# Shaping a minibinder for nucleoside 2-deoxyribosyltransferase

This site on nucleoside 2-deoxyribosyltransferase mixes nonpolar side chains with acidic and basic ones, spread over helices, strands and loops. A binder has to cover the greasy surface while leaving each polar group either a partner or access to water.

Target sequence: MDKKLIYIAHPFGGDDVNVKACEDLVRKLTTNCNNSYVFISPVLNFGHMYVDVDYIDGVNVCLDLLNACDGLLLANAWQTSRGCMAEYAFARAKGITIFSLKDFNL

Starting minibinder, 75 residues long: MLETYKKLKEQGFSKEDIAGIFAAVQVYNLFKRVKAKGEDEKEEKELLKKFEELMEIIAKENEEAKKAVEKIVAQ

Modelled complex:
Amino acid sequence: MDKKLIYIAHPFGGDDVNVKACEDLVRKLTTNCNNSYVFISPVLNFGHMYVDVDYIDGVNVCLDLLNACDGLLLANAWQTSRGCMAEYAFARAKGITIFSLKDFNL
Amino acid sequence: MLETYKKLKEQGFSKEDIAGIFAAVQVYNLFKRVKAKGEDEKEEKELLKKFEELMEIIAKENEEAKKAVEKIVAQ
């Protein structure tokens, strides 16, 4: 892909407030950033299934997806989420580039 | 979408293809939500344009991945 694929680490916890916050962030990223980047959100893609799947199975799928990405974007409050901490540790171990919201003028 | 992820792996798609498929589906779903609200025609058009750009990129890399996106979003 001639674009960089950026995985968004955002808190979820089965909470509609987190889903709405994540959706707002992804809409801004998708419409406001240049054409060099494509963003993928496990919260938006897998959110409803979190209640229906084993937690570790969900984490493993997300890490497999992150491994296909060029970067990890750490959203606000990511430090409060065990899932985001796992994604952070994985990215650090694999050498995946870590971005902040400031890198995308947010 | 977990079952969709497993099915795509069973069909032999690479993890890179699957990531692209989910990215395109995500943009299309955002487009639908913005369109349903009817409050921001500029954003609606931008999201649709982004979806179509992703579909072109995906198709150049793997036409079957494009077909997978089309099947998922038609549901």

All structures and binding effects described here are computational predictions, with no experimental measurements behind them. Each round mutates the best design so far and is judged against it.

## Round 1: E16R and G20F

What happens when binder helix 2 takes on both E16R and G20F? The pair is predicted to boost binding and is carried forward.

The binder's Glu16 and Gly20 hardly reach the target. Arg16 forms a salt bridge with target Asp70 and hydrogen bonds to the backbone of Lys3 and Ala68, while binder Phe20 rests against target Lys3, Leu5 and Val38. Both charge pairing and nonpolar burial plausibly help, though this round cannot separate them.

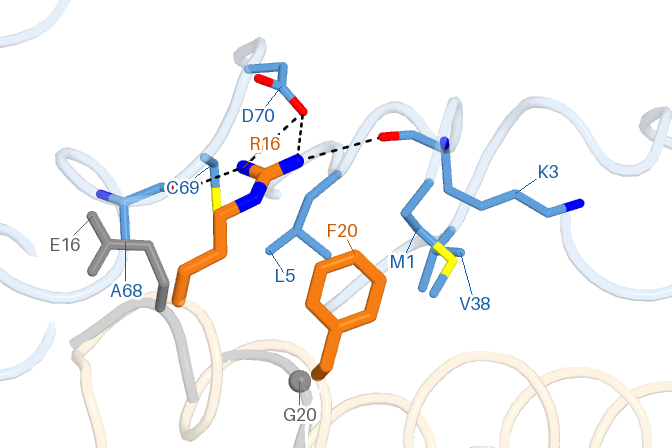
E16R and G20F near target Lys3, Leu5, Val38, Ala68 and Asp70, with old side chains gray, new ones orange and target residues blue. Each close-up shows one of several predicted models, with close polar atoms joined by dashes; the text follows the consensus of the predictions, so the two can differ.

## Round 2: Y5K and L47H

How does the design fare with Y5K in helix 1 and L47H in helix 3? Predicted binding diminishes sharply, and neither mutation is kept.

Binder Tyr5 lies against target Val61 and hydrogen bonds to Asp64; Lys5 offers only a salt bridge to Asp64, while binder Lys9 loses its own. Binder Leu47 covers target Thr30 and Thr31, whereas His47 meets Arg27 and Thr30. Lost nonpolar packing at either position could be responsible.

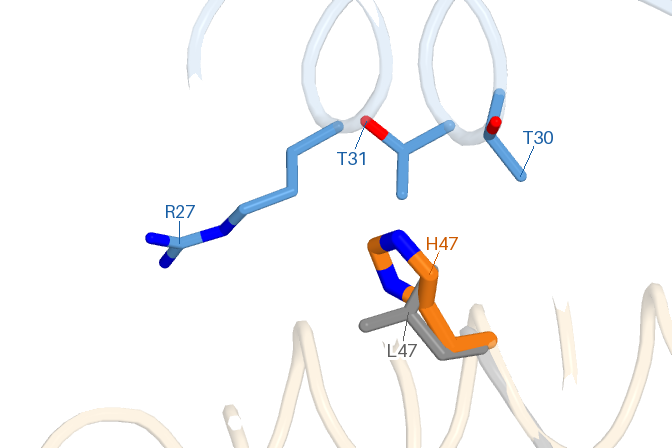
L47H beside target Arg27, Thr30 and Thr31.

## Round 3: F22R

What does F22R do in helix 2? It is predicted to diminish binding greatly, so phenylalanine stays.

Binder Phe22 nestles against target Ile40 and Phe46. Arg22 cannot be placed reliably, leaving its contacts unknown, but a charge probably suits these hydrophobic neighbors poorly.

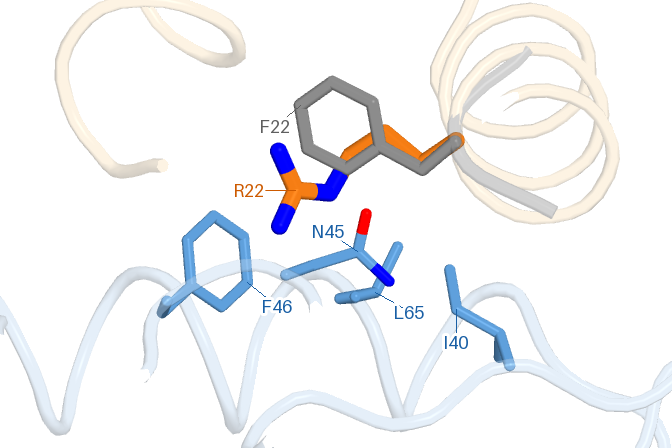
F22R, laid onto the earlier design's pose, near target Ile40, Asn45, Phe46 and Leu65.

## Round 4: A19G

Does removing a methyl group from helix 2 with A19G matter? Predicted binding is essentially unchanged, and alanine remains.

Binder Ala19 touches target Leu5, while Gly19 only grazes Leu5, Ile40 and Leu65. The methyl contact seems to contribute little.

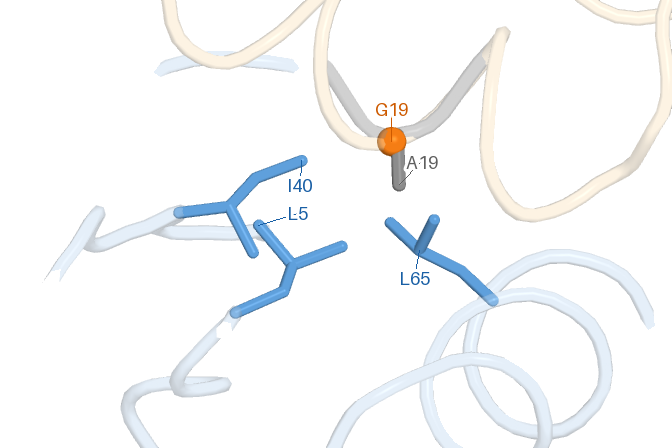
A19G near target Leu5, Ile40 and Leu65.

## Round 5: L47D

What follows when L47D puts an acid on helix 3? The mutation is predicted to diminish binding and is dropped.

Binder Asp47 gains a salt bridge with target Arg27 but gives up leucine's packing against Thr30 and Thr31. Binder Val27, Leu30 and Lys50 also lose contacts. The new charge pair apparently cannot repay these losses, and the histidine in round 2 is consistent with a preference for leucine.

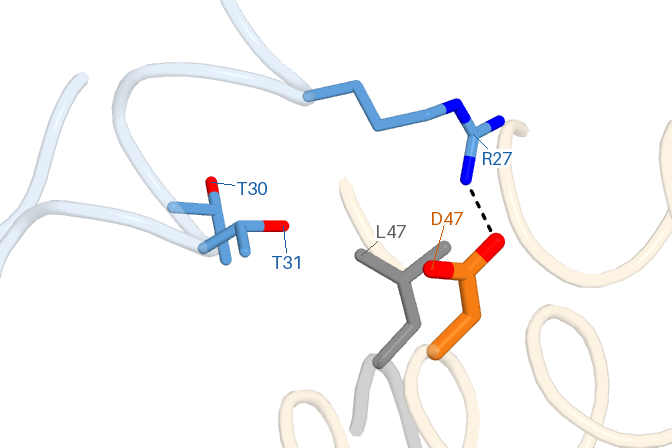
L47D with target Arg27, Thr30 and Thr31.

## Round 6: K15V

How does helix 2 respond to K15V? A boost in binding is predicted, and valine joins the best design so far.

Binder Lys15 forms a salt bridge with target Asp64. Val15 still touches Asp64 and also meets target Leu65 and Ala68, while binder Tyr5 gains contact with that leucine. Compact nonpolar packing appears to be worth more here than the salt bridges lost from binder Lys15 and Lys9, perhaps because water competes for exposed charges.

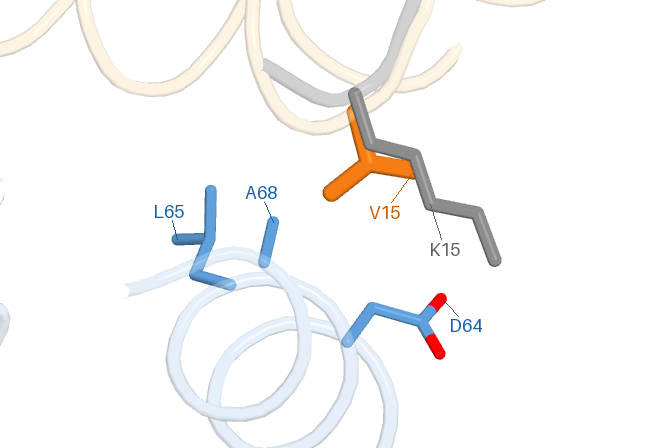
K15V beside target Asp64, Leu65 and Ala68.

## Round 7: L30E

What is the effect of L30E, farther along helix 2? Binding is predicted to diminish, so leucine is retained.

Binder Leu30 lies across target Glu23, Val26 and Arg27. Glu30 pairs with that arginine but also brings its negative charge close to target Glu23. Repulsion and lost packing probably outweigh the salt bridge.

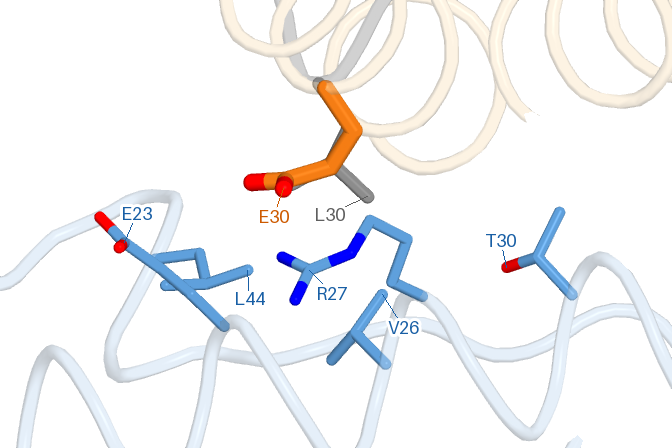
L30E among target Glu23, Val26 and Arg27.

## Round 8: I57Y

What comes of placing a ring on helix 3 with I57Y? This mutation is predicted to boost binding and is carried forward.

Binder Ile57 and Tyr57 both lean on target Lys3, so the direct partner does not explain the gain. The ring may cover more of the lysine's hydrocarbon stem. New contacts elsewhere may also help: binder Glu46 meets target Thr31, and binder Leu54 meets target Lys3.

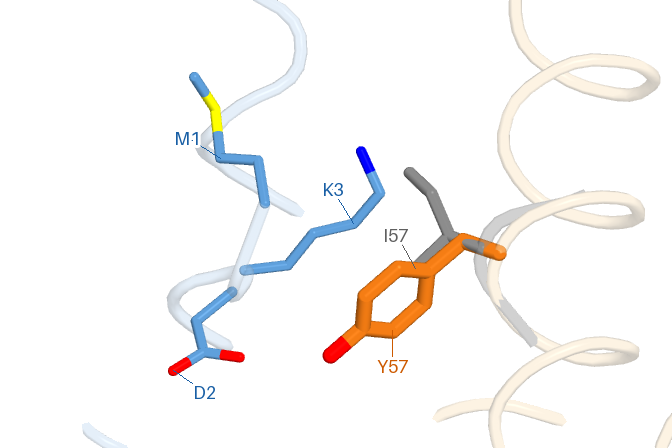
I57Y next to target Met1, Asp2 and Lys3.

## Round 9: F22Y

Does adding a hydroxyl through F22Y make a difference? Computed binding holds about level, and phenylalanine stays.

Binder Phe22 now touches target Phe46, and Tyr22 reaches Asn45 and Leu65 as well, to no evident benefit. Set beside the arginine result, this suggests that an uncharged aromatic ring is what suits the position.

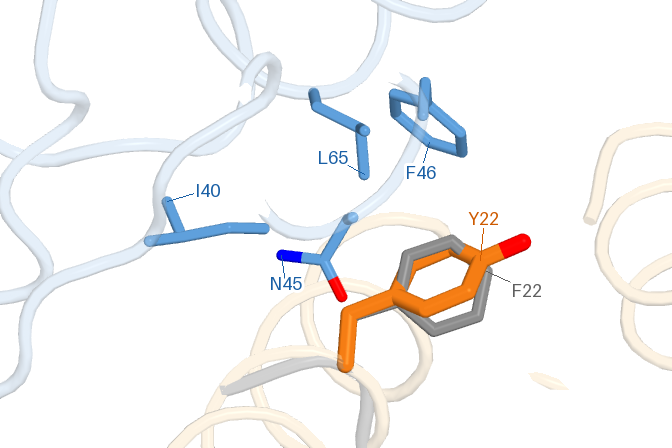
F22Y among target Ile40, Asn45, Phe46 and Leu65.

## Round 10: L30G

What if L30G removes a helix 2 side chain altogether? Modelled binding diminishes, and the mutation is set aside.

Binder Gly30 keeps no lasting contact, whereas leucine covers target Glu23, Val26 and Arg27. With no charge introduced this time, lost packing is a likely cause, though glycine may also loosen the helix.

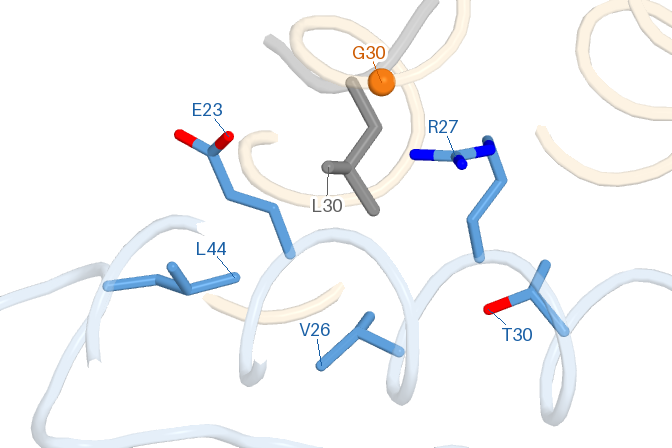
L30G opposite target Glu23, Val26 and Arg27.

## Round 11: E53Q

How does neutralizing a helix 3 acid with E53Q play out? It leaves predicted binding about the same and is not adopted.

Binder Glu53 forms a salt bridge with target Lys3 and touches Asn35. Gln53 instead hydrogen bonds to that asparagine. Either the exchange is even or neither interaction counts for much.

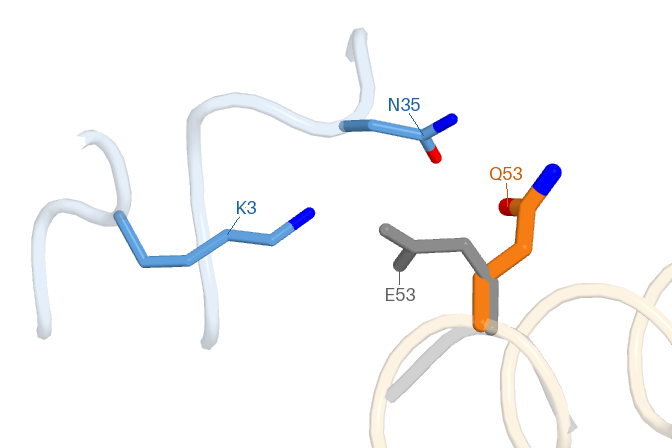
E53Q with target Lys3 and Asn35.

## Round 12: E43Q

What does E43Q do earlier in helix 3? No appreciable change in binding is predicted, so glutamate remains.

Binder Glu43 makes a salt bridge to target Arg27, while Gln43 hydrogen bonds to the same arginine and rests against it. A neutral polar partner seems sufficient.

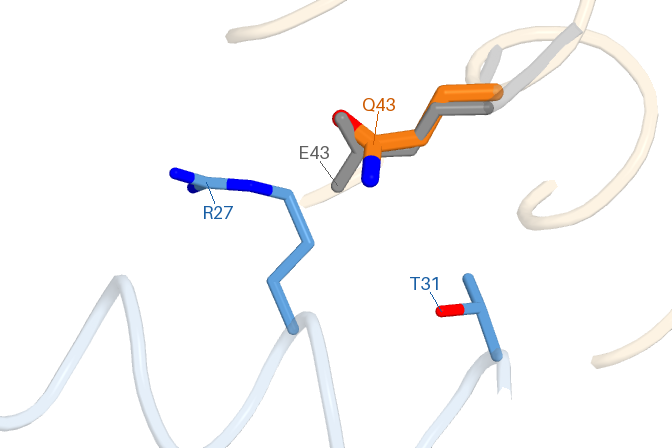
E43Q near target Arg27 and Thr31.

## Round 13: Y5H and Y57I

Where do Y5H in helix 1 and Y57I in helix 3 take the design? Together they are predicted to diminish binding, and both tyrosines stay.

Binder His5 preserves tyrosine's contact with target Val61 and hydrogen bond to Asp64 but misses Leu65. Binder Ile57 still touches target Lys3, yet the neighboring contacts gained in round 8 disappear. Undoing that round probably contributes; the histidine's own effect is unresolved.

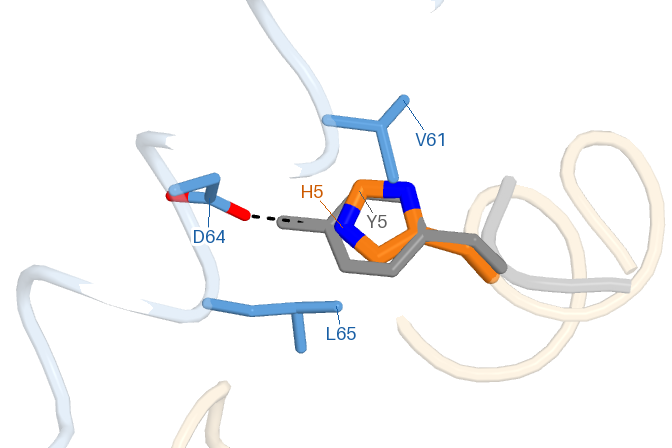
Y5H beside target Val61, Asp64 and Leu65.

## Round 14: F20D

What results when F20D swaps a ring for an acid in helix 2? Diminished binding is predicted, so phenylalanine is kept.

Binder Phe20 spans target Lys3, Leu5 and Val38, whereas Asp20 merely brushes Leu5. A short, charged side chain is likely a poor cover for these nonpolar strand residues. This supports a role for Phe20 in round 1 without settling that of binder Arg16.

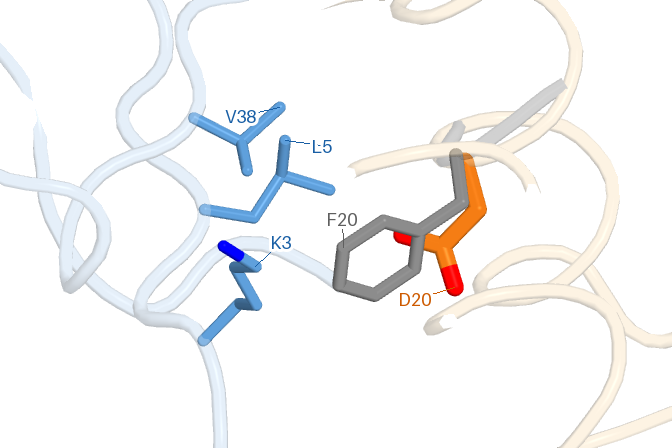
F20D facing target Lys3, Leu5 and Val38.

## Round 15: K37H

Does K37H, late in helix 2, alter anything? Predicted binding scarcely moves, and lysine stays.

Binder Lys37 sits near the like charges of target Lys20 and Arg27. His37 avoids that encounter but finds no steady partner. Any repulsion is probably weak, perhaps screened by water.

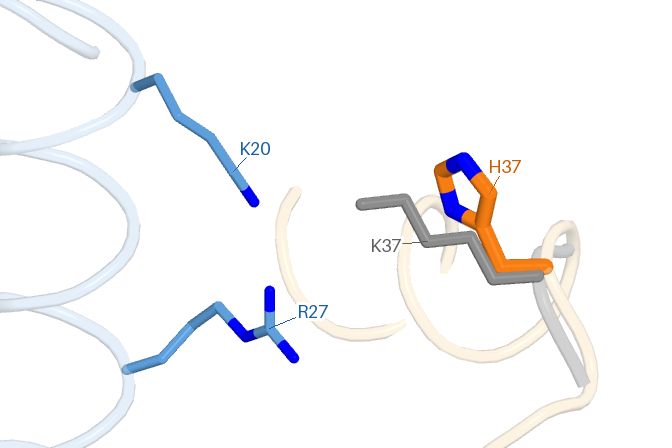
K37H near target Lys20 and Arg27.

## Round 16: L30Q and E46T

How do L30Q in helix 2 and E46T in helix 3 act together? Binding is predicted to stay much the same, and neither is carried forward.

Binder Gln30 retains leucine's packing against target Val26 and Arg27 and hydrogen bonds to the backbone of Glu23. Binder Thr46 touches target Thr31, as Glu46 does. Unlike glutamate, glutamine seems tolerated at position 30, although the mutations could be offsetting each other.

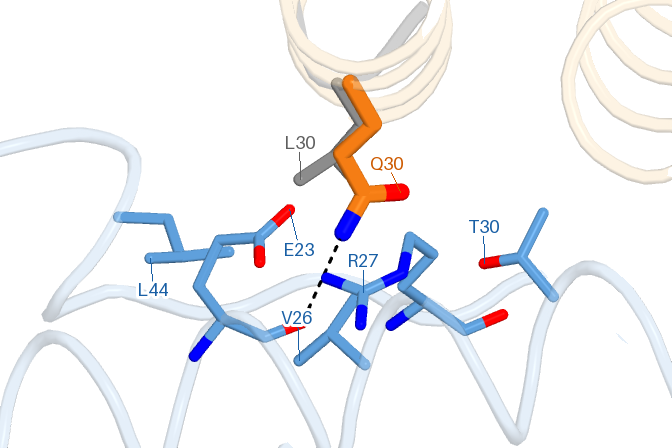
L30Q alongside target Glu23, Val26 and Arg27.

## Round 17: L30V

What about shortening the same side chain with L30V? The predicted effect on binding is negligible, so leucine remains.

Of leucine's partners, binder Val30 keeps only target Arg27, while binder Tyr57 gains a hydrogen bond to the backbone of target Lys3. Across the variants at position 30, some packing without a negative charge appears to be enough.

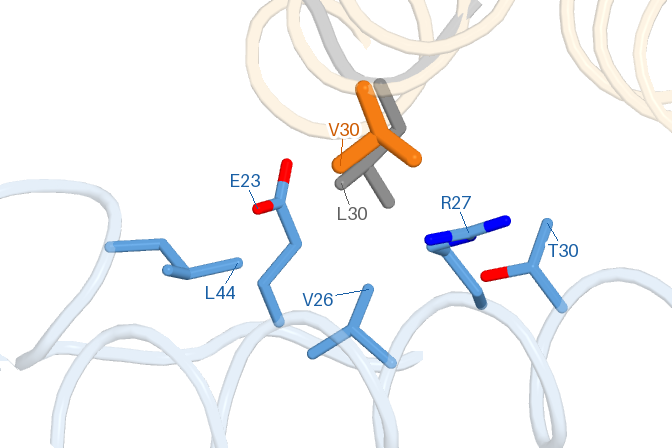
L30V near target Glu23, Val26 and Arg27.

## Round 18: E53H

How does helix 3 take to E53H? Computed binding is about equal, and the best design so far stands.

Binder His53 replaces glutamate's salt bridge to target Lys3 with a hydrogen bond and still touches Asn35. As with glutamine, the charge looks dispensable.

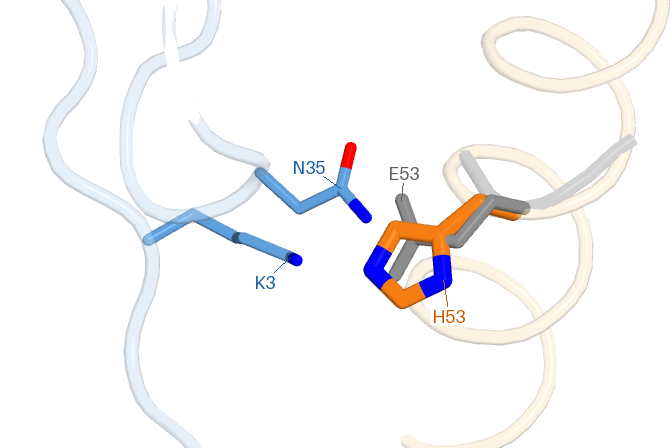
E53H beside target Lys3 and Asn35.

## Round 19: A23F

What happens when A23F enlarges a side chain midway along helix 2? It is predicted to diminish binding severely and is discarded.

Binder Ala23 only skims target Val38 and Phe39. Phe23 presses against them, but binder Phe20 loses target Leu5, and binder Val34 and Glu46 lose contacts too. The ring may act as a wedge, disturbing the fit of the surrounding surface.

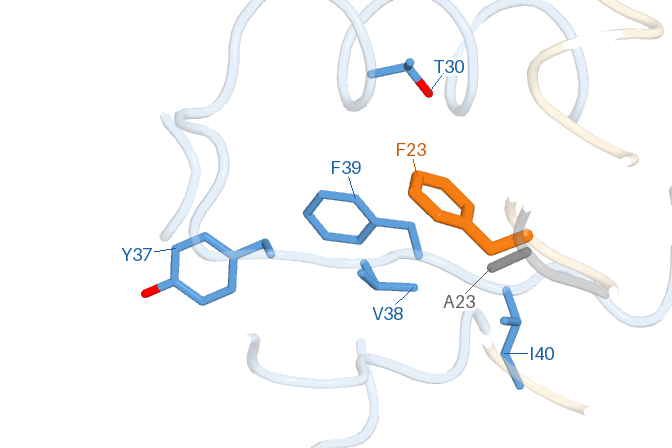
A23F near target Val38, Phe39 and Ile40.

## The resulting design

The best design overall carries K15V, E16R, G20F and I57Y, which together are predicted to boost binding greatly over the start.

Final sequence: MLETYKKLKEQGFSVRDIAFIFAAVQVYNLFKRVKAKGEDEKEEKELLKKFEELMEYIAKENEEAKKAVEKIVAQ

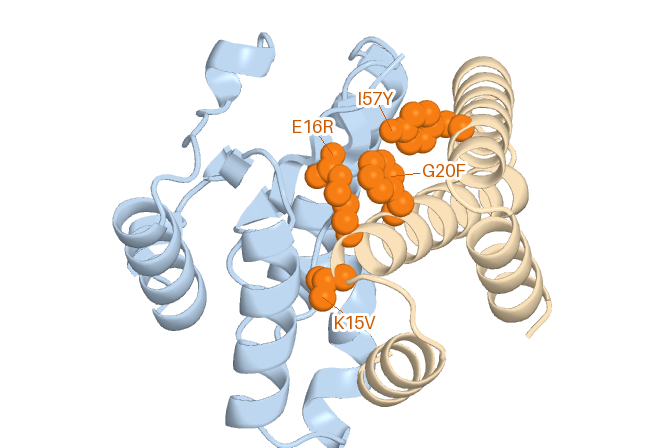
The whole final complex, with the target pale blue, the binder pale orange and side chains that differ from the start as orange spheres.

## What this target wants from a binder

The predictions favor an interface built around binder helix 2. It carries a compact nonpolar residue at 15 against target Leu65 and Ala68, a large hydrophobic one at 20 over target Leu5 and Val38, and an aromatic ring at 22 beside target Phe46. Binder position 23 does better small, and 30 suits an uncharged side chain long enough to pack. Binder Arg16 and Gln26 supply hydrogen bonds to the target backbone, though neither is tested alone.

On the flanking binder helices, the predictions favor leucine at 47, tyrosine at 57 and, less certainly, tyrosine at 5. Positions 37, 43 and 53 accept the other polar residues tried.

The changes to avoid, by these predictions, are acids at binder positions 20, 30 and 47, arginine at 22, glycine at 30 and a bulky ring at 23. At this site, a new salt bridge is not expected to make up for lost nonpolar packing.